Q: The target is protein yhfa from Anaeramoeba flamelloides: MINTIQPNFKQSNSIVKRGLAQLLKRNVDFPYKTSVTWIKDHSFLGNDGSNSVILGEGGVSPLRSIFLGIAACASYDLLEIMKKQKTPLEKLEISVDGIRDEKKTGRPIKDIHMVFKVGGNNVKQKKVEKAVDISINQYCGVYATIKNSSNVTYEVVMED
The starting design is a 64-residue minibinder: SIEEELNEIYQDLIAQLEEIVDENLDSDNDIGLEAIMAIMLLERQGYYAIGEAEEMLEEIRAKQ

Modelled complex:
Amino acid sequence: MINTIQPNFKQSNSIVKRGLAQLLKRNVDFPYKTSVTWIKDHSFLGNDGSNSVILGEGGVSPLRSIFLGIAACASYDLLEIMKKQKTPLEKLEISVDGIRDEKKTGRPIKDIHMVFKVGGNNVKQKKVEKAVDISINQYCGVYATIKNSSNVTYEVVMED
Amino acid sequence: SIEEELNEIYQDLIAQLEEIVDENLDSDNDIGLEAIMAIMLLERQGYYAIGEAEEMLEEIRAKQ
């Protein structure tokens, strides 16, 4: 909040510090670059630097893309852990369901529940449950980003 | 060279951790998973992770 709270001397000093920070920030590169370009109505073209996705009308809901993101993100490490345990998954499907908080401004995601449906030779449910727990809690950047705002739960179901 | 020495340490750590994974594939404890986490740390951070991975290996050995 610039120029709003302090006496002129303190505001002036704070403004100079922010101006210097902005100049220093120009020398800092953001390594994660993405874009969203408006197409028409409520339809957007998202780009992550290499790939594109339609967001909004005719594509993926912006809010629900968070659900898809956490499930896919957790799956990278799950797959790697199971491979290192010599029991690679041969099938993996994740149902991701959510509830919004109707009482808060913006109706943020309150609850997310993921069901990991898995299969593979000699794959055991307890081993998958531990791998999912580690993948989500130790490796998933999307989960780490949202865990203080949304309650995330998950379970493992063996395919048959 | 320094790089060659670091690589030897790195490869030796990976080998020791992989042995622990293999020894614990069927166990009910988390020792195998802890070894996997150390391997993943080394794979993602390379030589910068050697110190932390050595500490993790020491902690894992203490539990055996």
């Amino acid at each position: 909040m610039i120029n709003t709270i302090q006496p002129n001397f303190k505001q002036s000093n704070s403004i100079v510090k922010r101006g210097l920070a902005q100049l220093l920030k120009r020398n800092v590169d953001f390594p994660y670059k993405t874009s969203v370009t408006w197409i028409k109505d409520h339809s957007f073209l998202g780009n992550d630097g290499s790939n594109s996705v339609i967001l909004g009308e005719g594509g993926v809901s912006p809010l629900r893309s968070i659900f898809l993101g956490i499930a896919a993100c957790a799956s990278y490490d799950l797959l790697e852990i199971m491979k290192k345990q010599k029991t690679p998954l041969e099938k993996l499907e994740i149902s991701v369901d959510g509830i919004r908080d109707e009482k808060k401004t913006g109706r943020p995601i309150k609850d997310i529940h993921m069901v990991f449906k898995v299969g593979g030779n000699n794959v055991k449910q307890k081993k998958v449950e531990k791998a999912v727990d580690i993948s989500i809690n130790q490796y998933c950047g999307v989960y780490a980003t949202i865990k203080n705002s949304s309650n995330v739960t998950y379970e493992v179901v063996m395919e048959d | 060279s320094i790089e060659e020495e670091l690589n030897e340490i790195y490869q030796d750590l990976i080998a020791q951790l992989e042995e622990i994974v293999d020894e614990n594939l069927d166990s009910d404890n988390d020792i195998g998973l802890e070894a996997i986490m150390a391997i993943m740390l080394l794979e993602r951070q390379g030589y910068y992770a050697i110190g932390e991975a050595e500490e993790m290996l020491e902690e894992i050995r203490a539990k055996q």
Where do they meet?

A: One helical stretch of the target supplies Asp77, Glu80, Ile81, Lys84 and Gln85, followed by Lys86 in a loop. Another supplies Lys127, Lys130, Ala131, Ile134, Gln138 and Tyr139. The binder meets them with its second helix and the loop before it. All structures and binding effects here, however plausible, are computed rather than measured.

Q: Is the E43L variant a poorer binder than the parent sequence, which for now is the starting design?

A: Yes, it is predicted to be much poorer. The binder's Glu43, on the second helix, forms a salt bridge with the target's Lys84, despite lying near the like-charged Glu80. With leucine, the complex cannot be modelled reliably. A greasy side chain probably suits this charged spot badly.

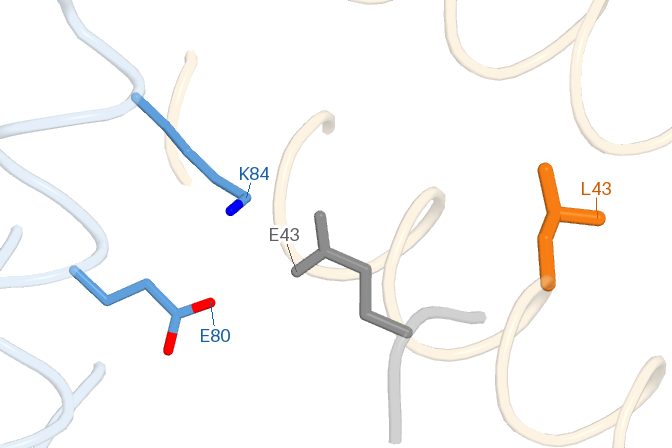
E43L beside the target's Glu80 and Lys84, with the old side chain gray, the new one orange and target residues blue. In every panel, a dashed line is a polar contact in that particular model; a bond that most other predictions lack is treated as absent in the text.

Q: Which way does binding move with E43S?

A: Downward, in the prediction. Serine keeps no lasting contact with the target, and the binder shifts. It is polar, but short and uncharged, so it presumably cannot replace the bridge to Lys84.

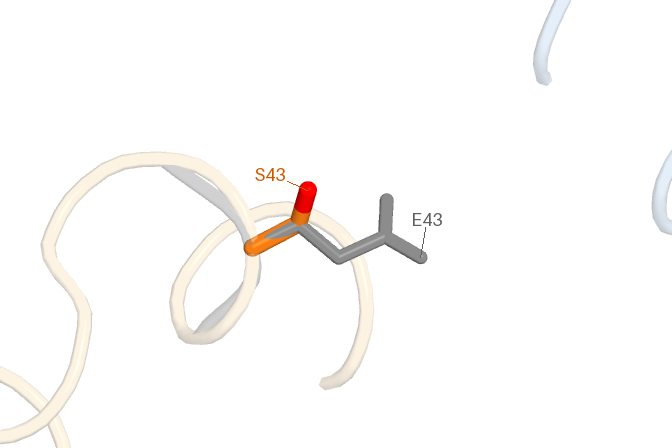
E43S, with no target residue near enough to draw.

Q: Does R44E reduce affinity for the target?

A: No, predicted affinity seems steady. The binder's Arg44, next along the helix, pairs with the target's Asp77, whereas glutamate finds no regular partner. That salt bridge appears dispensable, but a tie leaves the parent sequence in place.

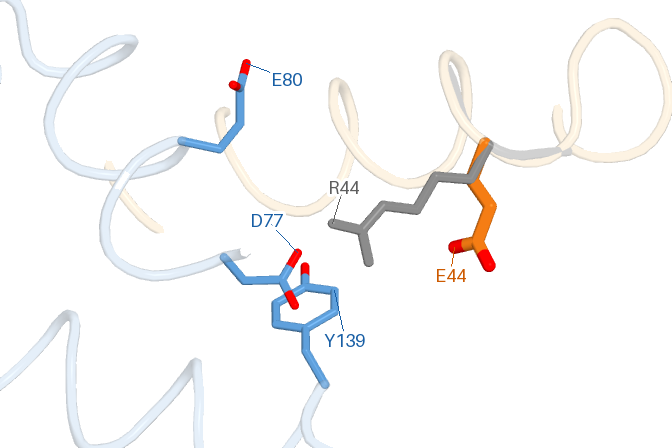
R44E with the target's Asp77, Glu80 and Tyr139.

Q: Is M37Y likely to hurt the interaction?

A: Yes, it is expected to hurt badly. Met37, on the binder's second helix, rests against the target's Ile134 and Gln138. Tyrosine leaves Ile134 for Gln138 and Tyr139, with a backbone hydrogen bond to the latter. The binder shifts, and its Leu33 meets the target's Gln85. These gains may not repay the lost hydrophobic contact.

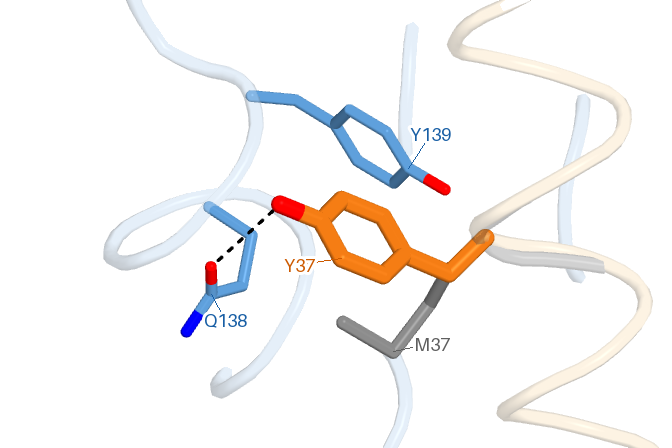
M37Y with the target's Gln138 and Tyr139.

Q: Should I expect S27W to leave binding intact, or change it?

A: Expect a change for the worse. Ser27, in the binder's loop, makes a backbone hydrogen bond to the target's Lys127. Tryptophan only grazes Lys127 and Lys130, and the binder's Asp28 loses its backbone bond to Lys130. The bulky ring may unsettle the loop.

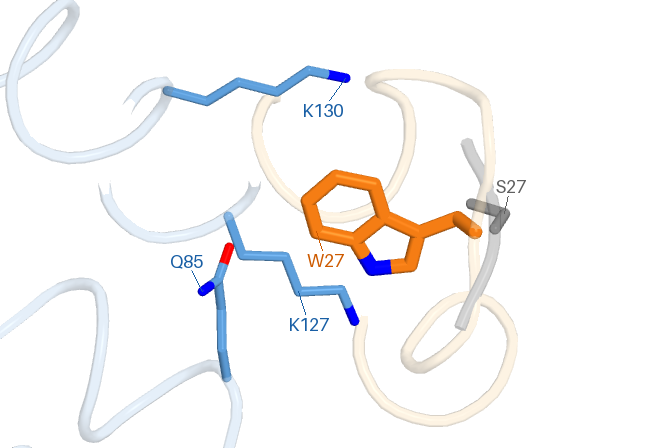
S27W with the target's Gln85, Lys127 and Lys130.

Q: Is the M37Q variant a poorer binder than the parent sequence?

A: No, it is modelled as about equivalent and is not carried forward. The binder shifts and the Gln138 contact goes, but glutamine still leans on the target's Ile134. Being unbranched and flexible like methionine, it may fit where a ring does not.

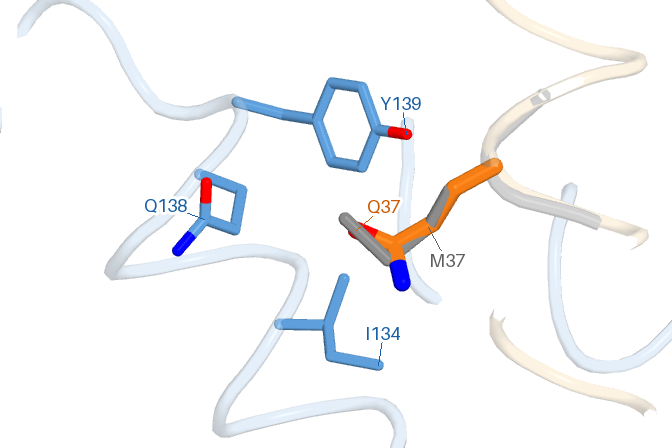
M37Q with the target's Ile134, Gln138 and Tyr139.

Q: In which direction does I36E take binding?

A: Sharply downward, by prediction. Ile36, on the binder's second helix, nestles against the target's Ile81, Lys84 and Gln85. Glutamate yields no dependable model of the complex. Burying a charge against Ile81 is probably costly, even with a lysine nearby.

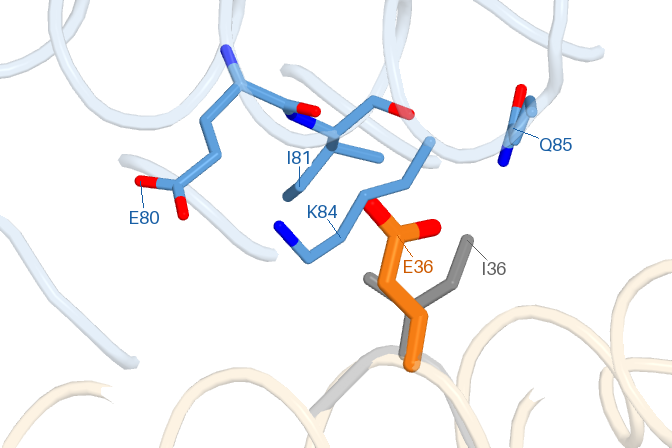
I36E with the target's Glu80, Ile81, Lys84 and Gln85.

Q: Does M37H lower affinity?

A: Yes, computed affinity falls steeply. Like tyrosine, histidine abandons the target's Ile134 for Gln138 and Tyr139, hydrogen bonding to Tyr139 through both backbone and side chain. The binder's Leu33 also reaches Gln85, and its Arg44 reaches Tyr139. Both rings lose Ile134 while glutamine keeps it, suggesting that this contact outweighs extra hydrogen bonds.

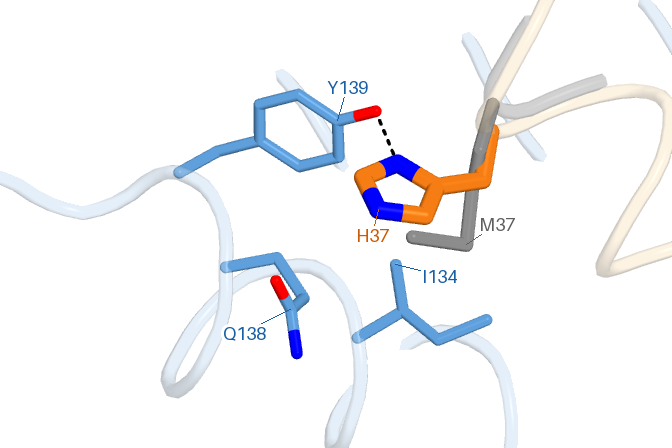
M37H with the target's Ile134, Gln138 and Tyr139.

Q: Is Y47R likely to harm the interaction?

A: No, it is predicted to help, and this variant becomes the parent sequence. Position 47 is on the binder's third helix, where neither tyrosine nor arginine stays in touch with the target. The contacts do not explain the gain.

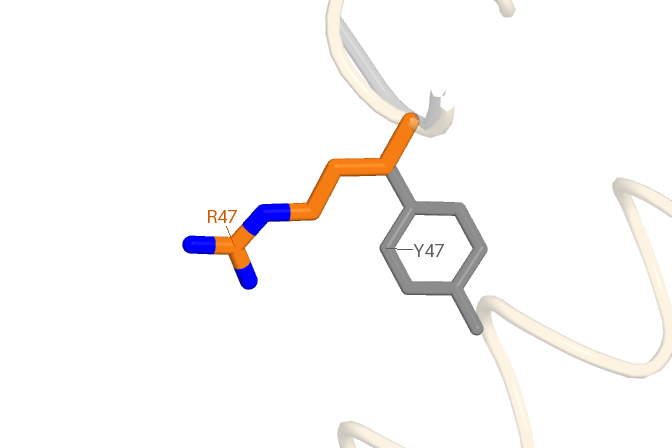
Y47R, with no target residue near enough to draw.

Q: Does E43Y leave binding intact, or change it?

A: The prediction changes greatly, for the worse. Tyrosine lies against the target's Lys84 but cannot form glutamate's salt bridge. Touching that lysine seems a poor substitute for pairing with its charge.

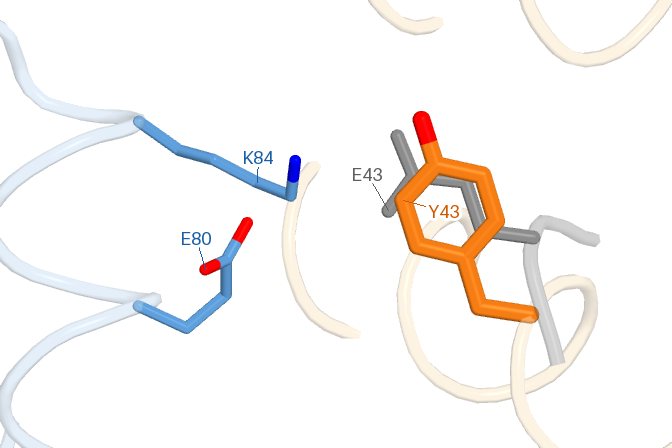
E43Y with the target's Glu80 and Lys84.

Q: Is the I36S variant a poorer binder than the parent sequence?

A: Yes, far poorer in the model. Serine still touches the target's Lys84 and hydrogen bonds to Gln85, but loses Ile81. The binder's Gly32 gains a backbone bond to Gln85 and its Leu33 meets Gln85 and Lys130, while its Ser27 lets go of Lys127. The added contacts apparently cannot replace isoleucine's hydrophobic fit.

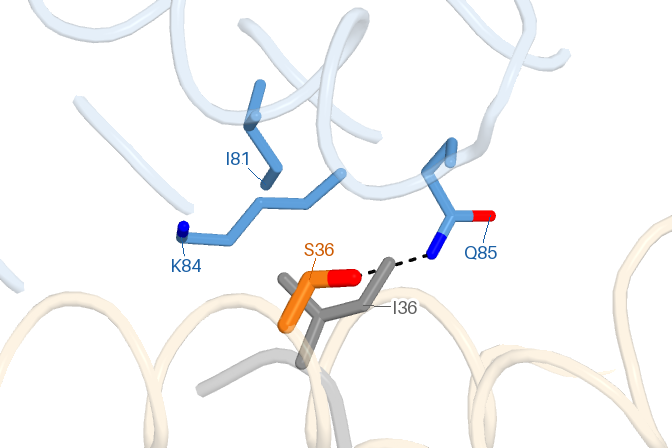
I36S with the target's Ile81, Lys84 and Gln85.

Q: Which way does binding go with N24L?

A: Downward: it is predicted to deteriorate. Asn24, at the end of the binder's first helix, only brushes the target's Lys127, and leucine does the same. The contacts offer no reason for the decline.

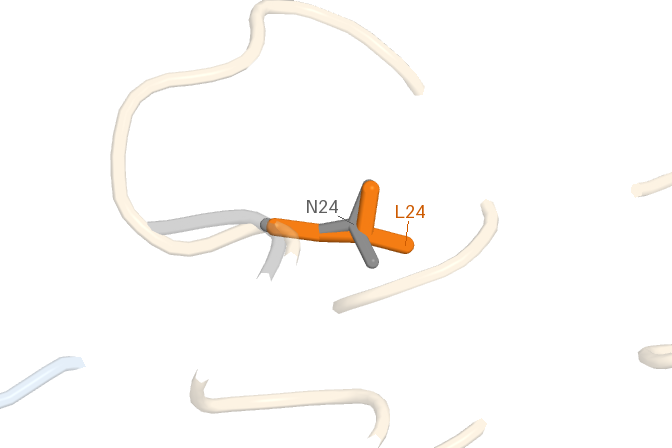
N24L, with no target residue near enough to draw.

Q: Does R44I reduce affinity?

A: Yes, predicted affinity drops a long way. Isoleucine gives up the salt bridge to the target's Asp77 and gains nothing. Glutamate lost that bridge harmlessly, though on the earlier parent sequence, so the cause may instead be a greasy, β-branched residue at a polar helical position.

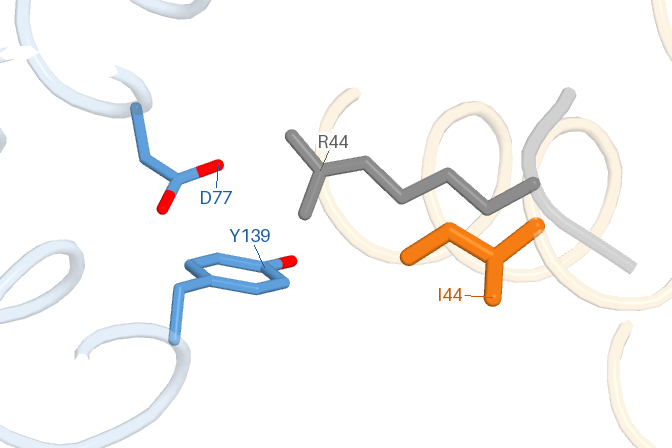
R44I with the target's Asp77 and Tyr139.

Q: Is I36F likely to hurt the interaction?

A: Yes, the expected damage is large. The fit against the target's Ile81, Lys84 and Gln85 gives way to a complex whose arrangement is uncertain. Phenylalanine is hydrophobic but perhaps too bulky. Taken with glutamate and serine, it suggests that both size and chemistry matter here.

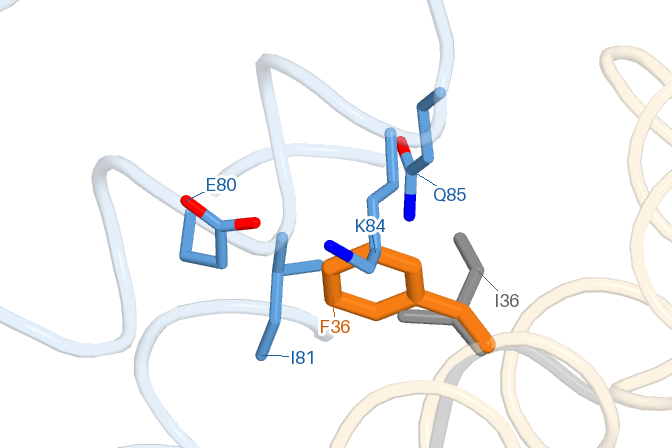
I36F with the target's Glu80, Ile81, Lys84 and Gln85.

Q: Should I expect I14M to preserve binding, or alter it?

A: Expect it to stay about the same. Neither isoleucine nor methionine at this position in the binder's first helix has a persistent target contact, and the swap keeps its hydrophobic character. The parent sequence stays.

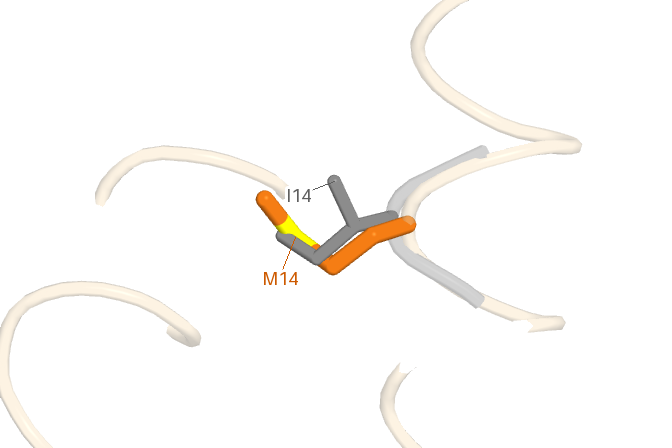
I14M, with no target residue near enough to draw.

Q: Is the L33F variant a poorer binder than the parent sequence?

A: No, it is predicted to be better and becomes the new parent sequence, with Arg47 retained. Leu33, early in the binder's second helix, touches only the target's Ile134. Phenylalanine keeps that and adds Ile81, Gln85, Lys127, Lys130 and Ala131. The binder's Met37 also reaches Tyr139, though its Asp28 loses the backbone bond to Lys130. The ring seems to fill a hollow between the two target helices, lined by nonpolar residues and the hydrocarbon stems of lysines.

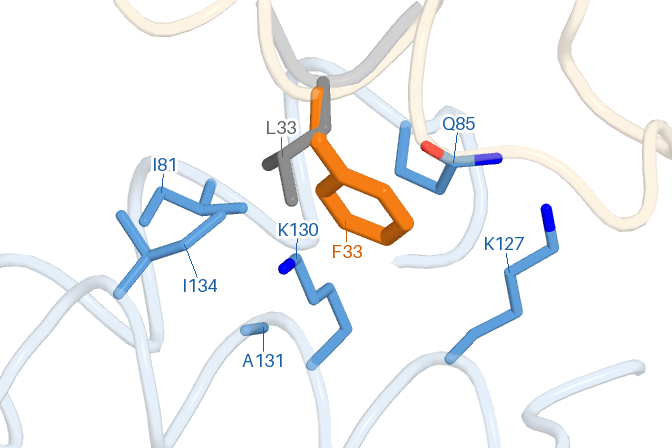
L33F with the target's Ile81, Gln85, Lys127, Lys130, Ala131 and Ile134.

Q: In which direction does A49G move binding?

A: In neither, as far as the prediction shows. Alanine and glycine both stay clear of the target at this position in the binder's third helix. Glycine often weakens helices, but no clear cost appears here. The parent sequence keeps alanine.

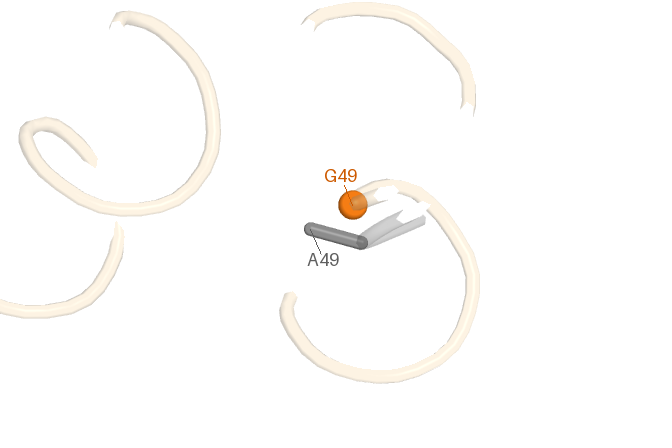
A49G, with no target residue near enough to draw.

Q: Does F33N lower affinity?

A: Yes, modelled affinity decreases. Asparagine hydrogen bonds to the target's Gln85 and touches Ile134, but loses Ile81, Lys127, Lys130 and Ala131. The binder's Asp28 regains its bond to Lys130 and its Arg44 pairs with Glu80, while its Asp30 stops resting against Lys130. A small polar residue probably leaves the hollow underfilled.

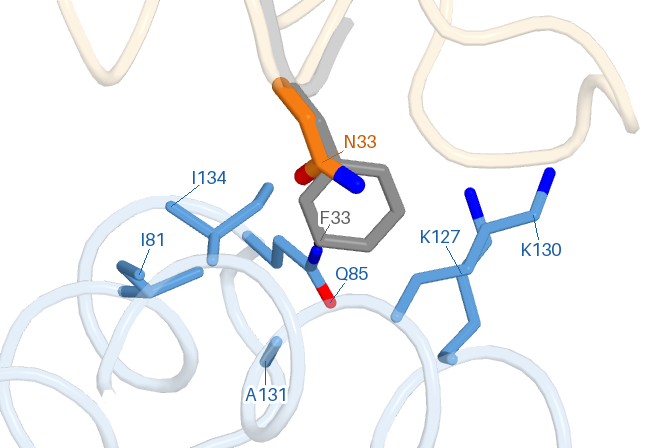
F33N with the target's Ile81, Gln85, Lys127, Lys130, Ala131 and Ile134.

Q: With Phe33 in the parent sequence, is E43Y likely to hurt?

A: Yes, the predicted loss is again large. Tyrosine once more trades the salt bridge with the target's Lys84 for simple contact. The broader packing at position 33 does not appear to compensate.

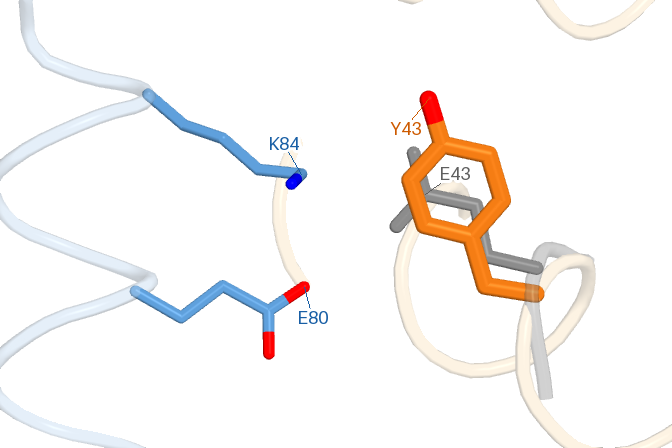
E43Y in the Phe33 background, with the target's Glu80 and Lys84.

Q: Which design comes out best overall?

A: The one carrying L33F+Y47R, predicted to bind far better than the start, with a confidently modelled interface: SIEEELNEIYQDLIAQLEEIVDENLDSDNDIGFEAIMAIMLLERQGRYAIGEAEEMLEEIRAKQ

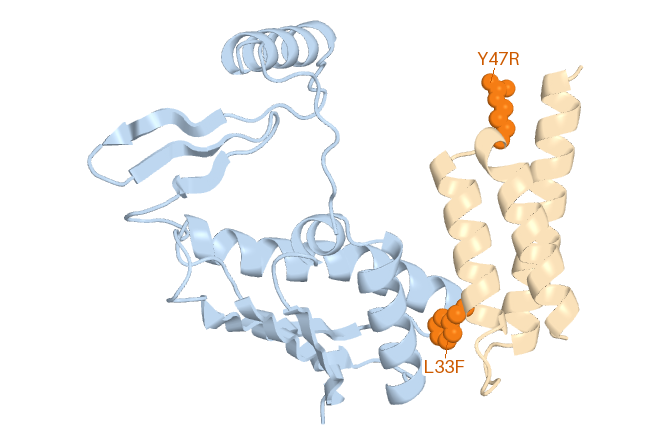
The whole final complex, with the target pale blue, the binder pale orange and the side chains at positions 33 and 47 as orange spheres.

Q: What does this target want from a binder?

A: The predictions favor a hydrophobic face on the binder's second helix. That means phenylalanine at 33 to span the target's two helices, isoleucine at 36 against its Ile81, and a flexible chain such as methionine or glutamine at 37 against its Ile134. The binder's Ile39 and Met40 complete this face near the target's Lys84, though neither is varied.

Around that face, they favor glutamate at 43 to pair with the target's Lys84, a charged residue at 44 and, for unexplained reasons, arginine at 47 and asparagine at 24. In the binder's loop, Leu25 and Ser27 hold the target's Lys127 through backbone bonds, and Asp30 pairs with Lys130.

They disfavor a small polar residue at 33, polar or bulky replacements at 36, rings at 37, loss of the charge at 43, isoleucine at 44 and tryptophan at 27. At this site, new hydrogen bonds repeatedly fail to make up for lost hydrophobic packing in the models.